Nanobody design against a Micrococcaceae DUF222 domain-containing protein

The target was a DUF222 domain-containing protein from Micrococcaceae, possibly a single domain of it.

Target sequence: MDIEKLWDRLEPETRQWLLDNPGCRILPRAVVAAITKATGAQLEQDRHGETVLSPSDCDFIRTAAHLQDAHSHKSP

Starting nanobody, numbered sequentially along the chain: ELQLVESGGGLVQAGGSLTVSCAASGSTISNYDLGWSRQAPGKERELVAEIDRDGSTAYADTVKGRFTISRDNAKNTLYLQMNSLKPEDTAMYYCAAFYFNWATGSLSYYWGQGTQVTVSG

Predicted starting complex, target first:
């Protein structure tokens, strides 16, 4: 999955869940359903049927979460 | 409004076992997918286990074979049995509930305030 290309198409609650849980190794099935409905994308699954994020997708989400934190906390 | 309260955290020695529980109120859990997330000091929150409303389970690789998620819809309660605990499992453990409305495309999720699990060597 290329979450960066899909990011602006996600619902706000879906984006916020990802930003609040940037350490995700697996995605909840409800979050996967929300991404699929919003974007039409077919997400990759492991051999157990669980959606796993690629390293690049994880890095994008972590960066976005850090940027959100920077906007929430003023630098001295 | 669904409210979640975790309990059962504590101090346990490495190699030990512990069960954490999550009591739900305000609504039944029957229609929710449920999960456990954790956050260690200085680390990012991660989902470690999920159980959907039909009982199918999923686990992060770091806990597979050691942790077991279960639900009791009659008691409105979610459990996480943690075995063979390691110091790396030290974290605040949060239960979560998820609902995706296919008709509207809306995602709802809830989590509690967490219960601390500390594993000493």
């Amino acid at each position: 999955m290329d979450i960066e290309k899909l990011w602006d198409r996600l619902e706000p609650e879906t984006r916020q869940w990802l930003l609040d849980n940037p350490g995700c190794r697996i995605l909840p099935r409800a979050v996967v359903a929300a991404i699929t409905k919003a974007t039409g994308a077919q997400l990759e699954q492991d051999r157990h049927g669980e959606t796993v994020l690629s390293p690049s997708d994880c890095d994008f989400i972590r960066t976005a979460a850090h940027l959100q934190d920077a906007h929430s906390h003023k630098s001295p | 409004e669904l409210q979640l309260v975790e309990s059962g955290g504590g101090l346990v020695q490495a190699g030990g076992s512990l069960t954490v529980s999550c009591a739900a109120s305000g609504s039944t859990i029957s229609n929710y997918d449920l999960g456990w997330s954790r956050q260690a000091p200085g680390k990012e929150r991660e989902l470690v286990a999920e159980i959907d409303r039909d009982g199918s389970t999923a686990y992060a690789d770091t806990v597979k074979g050691r942790f077991t998620i279960s639900r009791d819809n009659a008691k409105n309660t979610l459990y996480l049995q943690m075995n063979s605990l390691k110091p790396e499992d030290t974290a605040m453990y949060y239960c979560a509930a998820f609902y995706f409305n296919w008709a509207t495309g809306s995602l709802s999720y809830y989590w509690g305030q967490g219960t601390q699990v500390t594993v000493s060597g």

None of these binders was made or assayed; all structures and binding effects are predictions.

The first candidate changed binder phenylalanine 100 to tyrosine and tyrosine 109 to phenylalanine, both in CDR3, and was predicted to engage the target less strongly than the starting design, which remained the reference. Tyr100 still lay against target Ala30, Ala33, Ala34 and Lys37. Phe109 kept its packing against target Trp17 but, lacking a hydroxyl, lost the hydrogen bond to that residue's backbone. Either mutation could have been responsible.

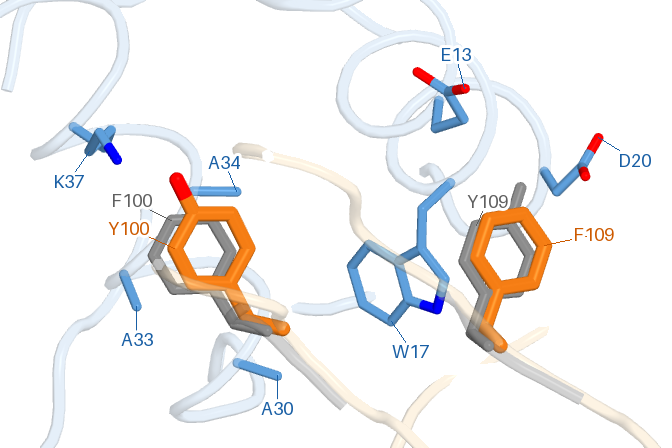
Phenylalanine 100 to tyrosine and tyrosine 109 to phenylalanine near target Trp17 and Ala33, with old side chains gray, new ones orange and target residues blue. Throughout, dashed lines are the polar contacts of just the one model drawn; some don't hold up in repeat predictions, and the text doesn't count them.

Changing phenylalanine 98 to leucine in CDR3 did essentially nothing to predicted binding, and the mutation was not kept. Leucine reached the same target residues as the ring, Trp17, Pro28 and Ala30, suggesting that an aliphatic side chain could also cover this nonpolar patch.

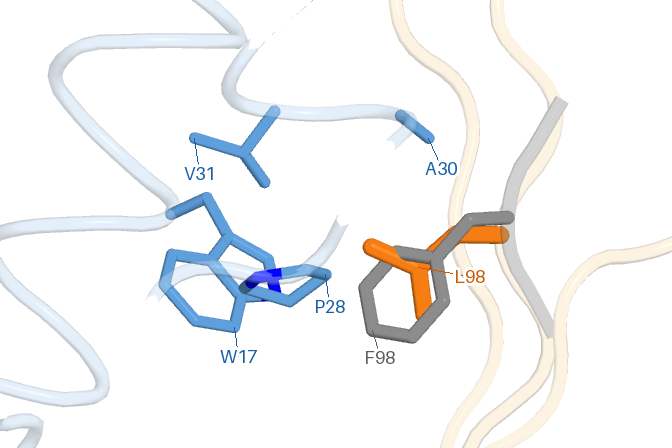
Phenylalanine 98 to leucine beside target Trp17, Pro28 and Ala30.

With tyrosine 59 to serine in CDR2 and tyrosine 99 to phenylalanine in CDR3, the modelled complex was about as stable as before, and the reference stood. Tyr59 had only grazed target Ile26, and serine grazed target Ile26 and Glu50. Position 99 lost a marginal contact with target Ala30.

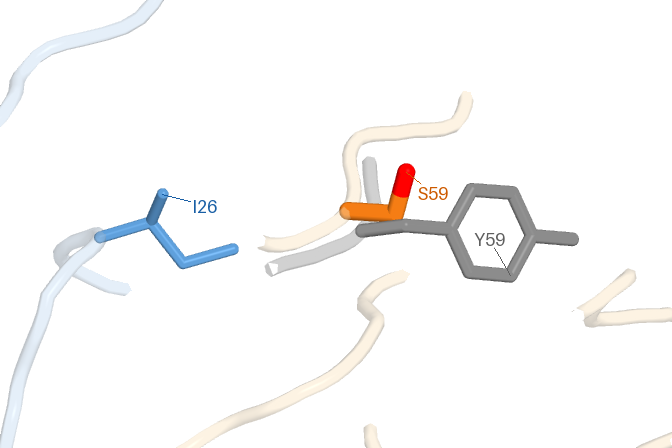
Tyrosine 59 to serine near target Ile26.

Phenylalanine 100 to leucine was expected to strengthen the complex, and this candidate became the reference. The smaller side chain kept target Ala33 and Ala34 but gave up Ala30 and Lys37. Elsewhere, binder Ser56 and Asp61 gained hydrogen bonds to target Arg29 and His48 respectively, while binder Asp52 lost its salt bridge to Arg29. The benefit may have come from this wider resettling.

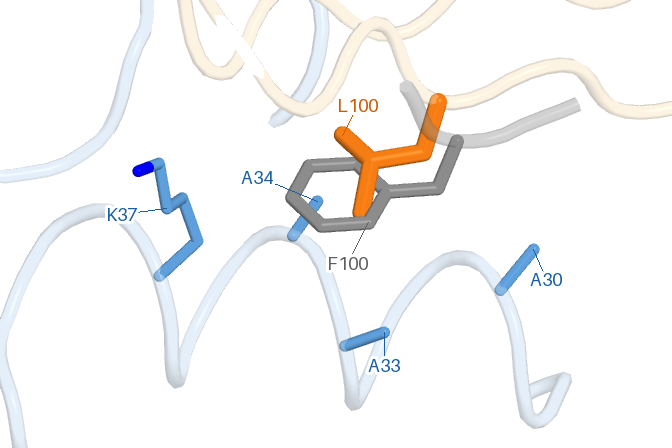
Phenylalanine 100 to leucine beside target Ala30, Ala33, Ala34 and Lys37.

The candidate carrying tyrosine 59 to arginine was predicted to bind about as strongly as the reference and was set aside. Both side chains only skimmed target Glu50, and the new positive charge formed no salt bridge.

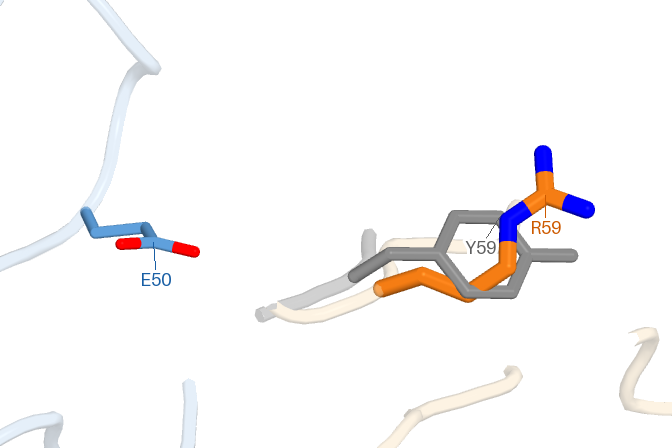
Tyrosine 59 to arginine near target Glu50.

Changing leucine 107 to tryptophan and tyrosine 109 to phenylalanine, both in CDR3, greatly reduced predicted binding, and both were dropped. In the reference, Leu107 rested on target Ala30, Val31 and Ala34, while Tyr109 lay against target Trp17 and hydrogen-bonded to its backbone and to target Asp20. The candidate could not be placed reliably, so crowding by tryptophan and loss of those bonds were only possible explanations.

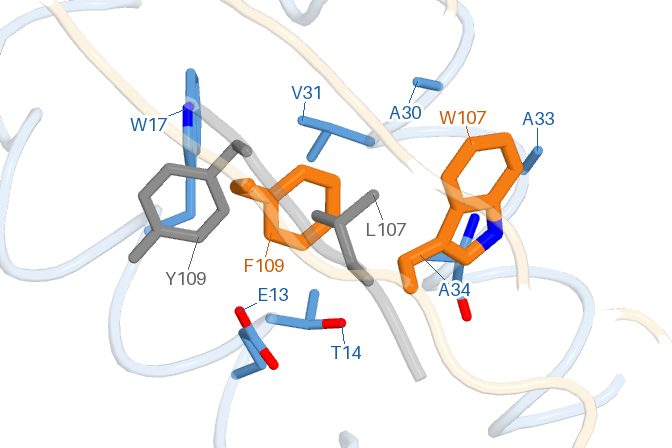
Leucine 107 to tryptophan and tyrosine 109 to phenylalanine near target Trp17, Ala30 and Val31.

With tyrosine 109 to isoleucine alone, the complex was computed to be far less stable, and the reference stayed. No dependable binding geometry emerged. A short, branched side chain probably could not replace the broad ring against target Trp17, and it had no group to make tyrosine's hydrogen bonds.

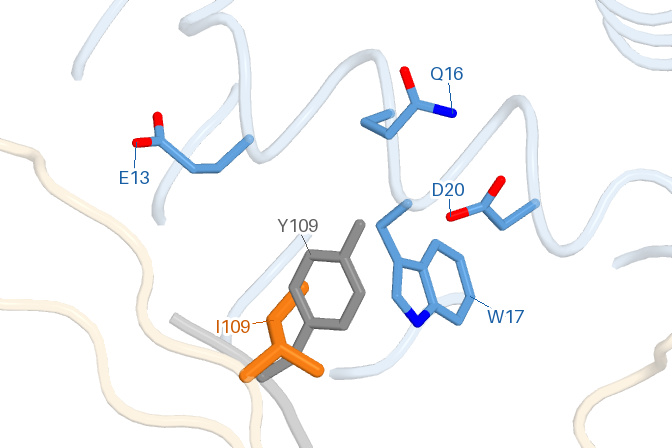
Tyrosine 109 to isoleucine near target Trp17 and Asp20.

Threonine 104 to lysine in CDR3, together with tyrosine 109 to histidine, was expected to weaken the complex and was not adopted. Position 104 lost only a faint contact with target Glu11. His109 still met target Trp17 but made neither of tyrosine's hydrogen bonds. The smaller, more polar ring seemed the likelier cause, although it was not tried alone.

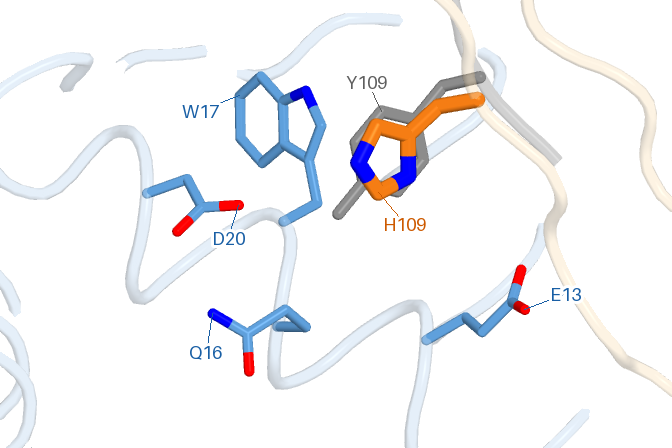
Tyrosine 109 to histidine near target Trp17 and Asp20.

The candidate with aspartate 33 to threonine in CDR1 and tyrosine 109 to arginine was predicted to engage the target far less strongly than the reference and was discarded. Asp33 had merely brushed target Ala30, so losing the ring against target Trp17 plausibly mattered more. The new arrangement was too uncertain to confirm this.

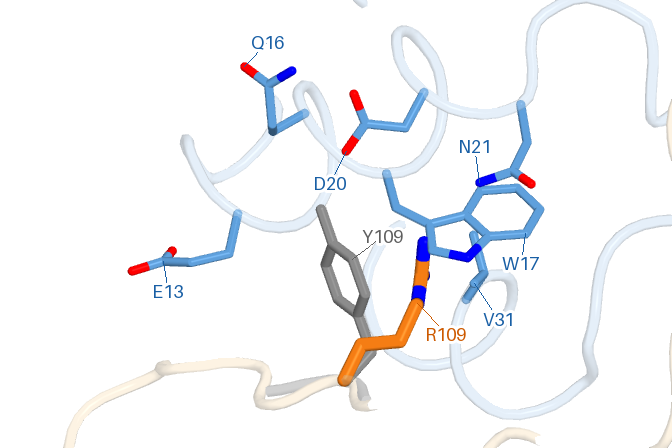
Tyrosine 109 to arginine, overlaid on the reference pose, near target Trp17 and Asp20.

Changing phenylalanine 98 to tyrosine and leucine 100 back to phenylalanine improved predicted binding and gave a new reference. Phe100 regained target Ala30 and Lys37, and binder Asp52 recovered its salt bridge to target Arg29. Tyr98 was now the only difference from the start, so the gain over that design belonged to it. The contacts did not show why, since it touched target Trp17, Pro28, Ala30 and Val31 just as Phe98 had in the outgoing reference.

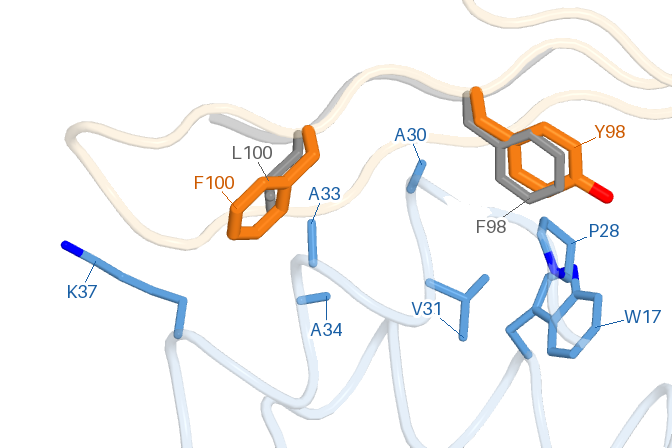
Phenylalanine 98 to tyrosine and leucine 100 to phenylalanine near target Trp17, Pro28, Ala30 and Lys37.

With binder glutamate 50 to aspartate and serine 56 to arginine, both in CDR2, the modelled complex was about as stable as before, and neither was kept. Asp50 preserved the salt bridge to target Arg29 and the hydrogen bond to its backbone. Arg56 replaced serine's side-chain hydrogen bond with a positive charge close to Arg29, a likely cost that new contacts elsewhere may have offset.

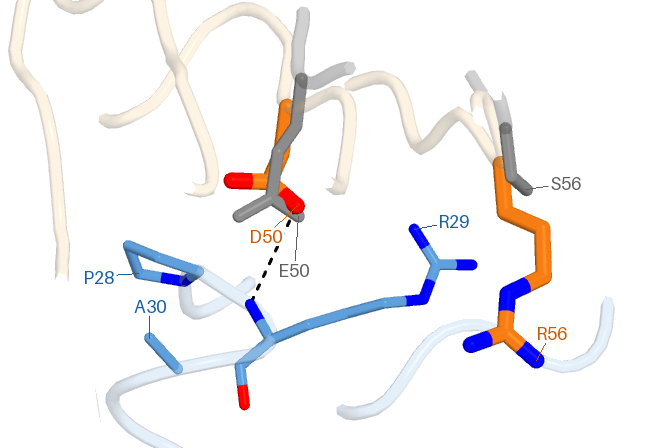
Glutamate 50 to aspartate and serine 56 to arginine around target Pro28 and Arg29.

Alanine 58 to serine in CDR2, with tyrosine 98 to phenylalanine, was expected to weaken the complex sharply, so the reference held. Ser58 made fuller contact with target Glu50, but binder positions 98 and 107 both lost target Val31, and binder Tyr109 lost a hydrogen bond to the backbone of target Glu13. This fitted a preference for Tyr98, though serine may have contributed to the drop.

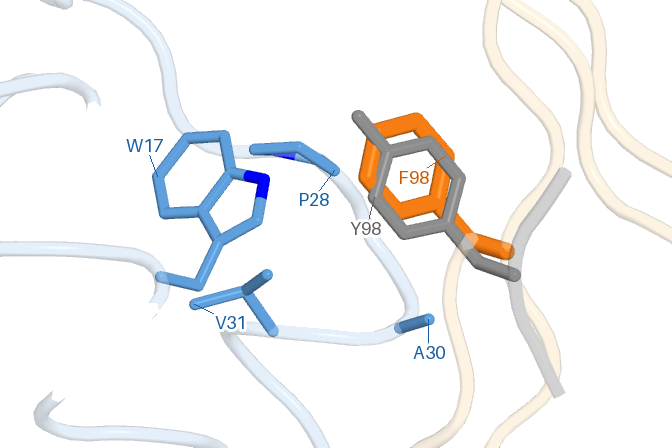
Tyrosine 98 to phenylalanine beside target Trp17, Pro28 and Val31.

The candidate with threonine 57 to tyrosine in CDR2 and tyrosine 109 to phenylalanine was predicted to bind about as strongly as the reference and did not replace it. Position 57 stayed at the fringe of target Arg29. Phe109 lost the hydrogen bonds to the backbones of target Glu13 and Trp17 but still packed against both, suggesting that here the ring mattered more than its hydroxyl.

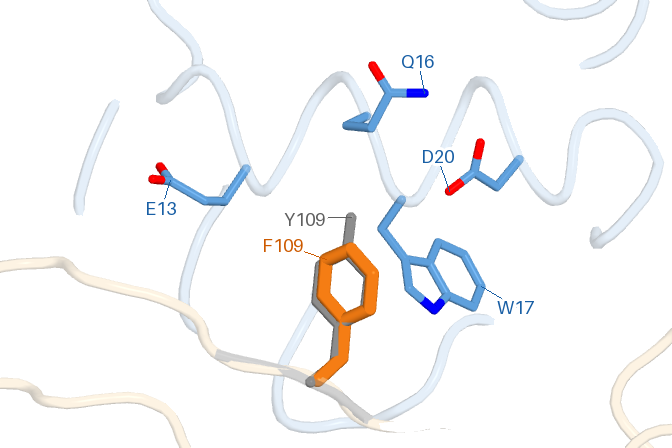
Tyrosine 109 to phenylalanine near target Glu13 and Trp17.

Changing serine 56 to threonine and threonine 57 to serine made essentially no difference to computed binding, and neither was retained. Position 56 lost its side-chain hydrogen bond to target Arg29 but kept the one from its own backbone, which may explain the tolerance. Position 57 remained peripheral.

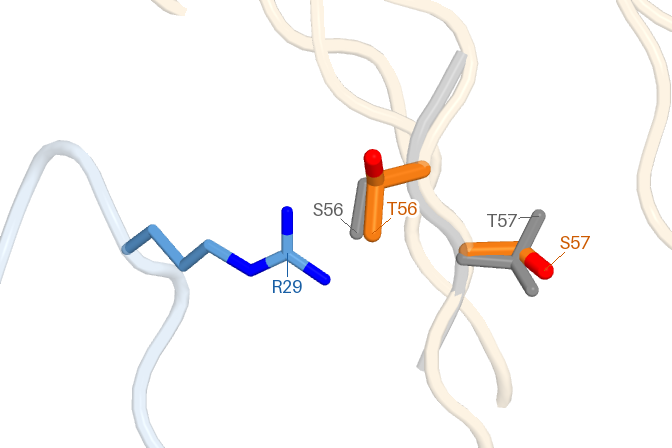
Serine 56 to threonine and threonine 57 to serine near target Arg29.

With alanine 58 to lysine and tyrosine 109 to tryptophan, the complex was predicted to be more stable, and this candidate became the reference. Where alanine had hardly reached the target, Lys58 formed a salt bridge with target Glu50 and a hydrogen bond to the backbone of target Leu27, though it lay near the like charge of Arg29. Trp109 gave up tyrosine's hydrogen bonds but spread over target Gln16 as well as Glu13 and Trp17. The charge pairing, the broader ring or both could have helped.

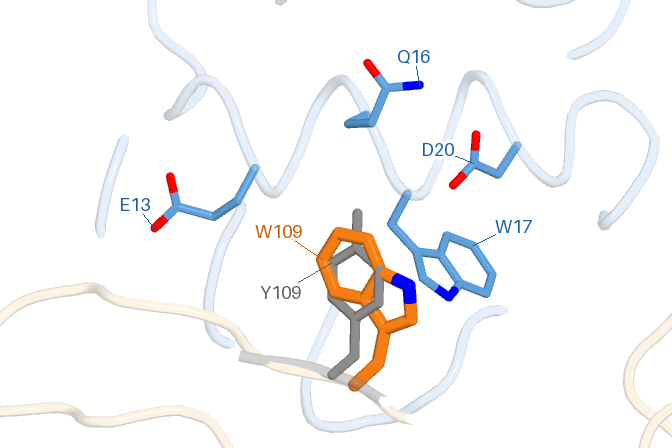
Tyrosine 109 to tryptophan near target Glu13, Gln16 and Trp17.

Aspartate 52 to glycine in CDR2, with phenylalanine 100 to tryptophan, was expected to leave binding about unchanged and was not carried forward. Trp100 covered the same target residues as phenylalanine. Glycine lost the salt bridge to target Arg29, but binder Glu50 and Asp54 each formed one, apparently compensating.

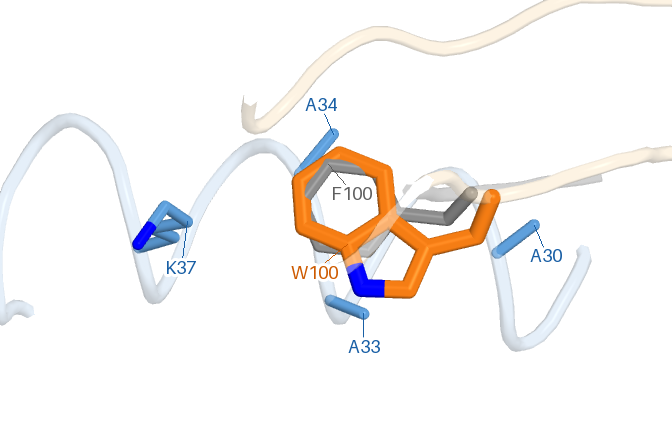
Phenylalanine 100 to tryptophan beside target Ala30, Ala33, Ala34 and Lys37.

The best design carried alanine 58 to lysine, phenylalanine 98 to tyrosine and tyrosine 109 to tryptophan. It was predicted to bind far better than the start, with moderate confidence in the modelled interface.

Final sequence: ELQLVESGGGLVQAGGSLTVSCAASGSTISNYDLGWSRQAPGKERELVAEIDRDGSTKYADTVKGRFTISRDNAKNTLYLQMNSLKPEDTAMYYCAAYYFNWATGSLSWYWGQGTQVTVSG

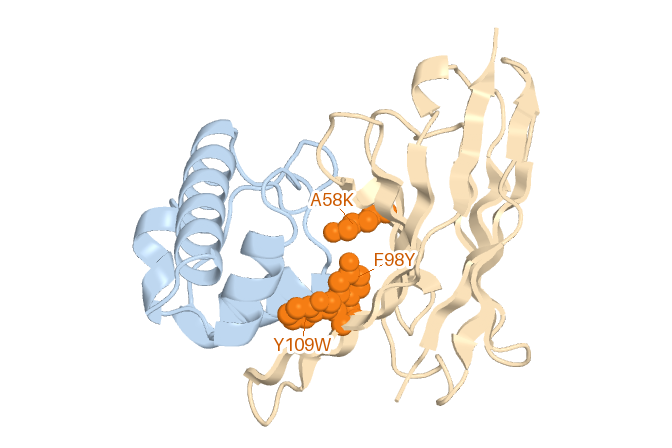
The final complex, with the target pale blue, the binder pale orange and side chains that differ from the start as orange spheres.

Overall, the predictions favored a CDR3 that covered target Trp17 and the helix face from Ala30 to Lys37 with aromatic and nonpolar side chains. That meant tyrosine at binder position 98, leucine retained at 107, and a large aromatic ring at 109, with tryptophan in the best design. Position 100 was more permissive, accommodating leucine, phenylalanine or tryptophan in different backgrounds. Binder Trp102 and framework Glu44, Arg45 and Leu47 also made contacts but were never varied.

In CDR2, the favored designs kept acidic side chains around target Arg29, and the best added Lys58 toward target Glu50. Changes at binder positions 56, 57 and 59 offered little. The predictions argued most clearly against isoleucine at 109. Arginine or histidine there, tryptophan at 107 and reversal of Tyr98 also looked worth avoiding, though each was tried alongside another mutation.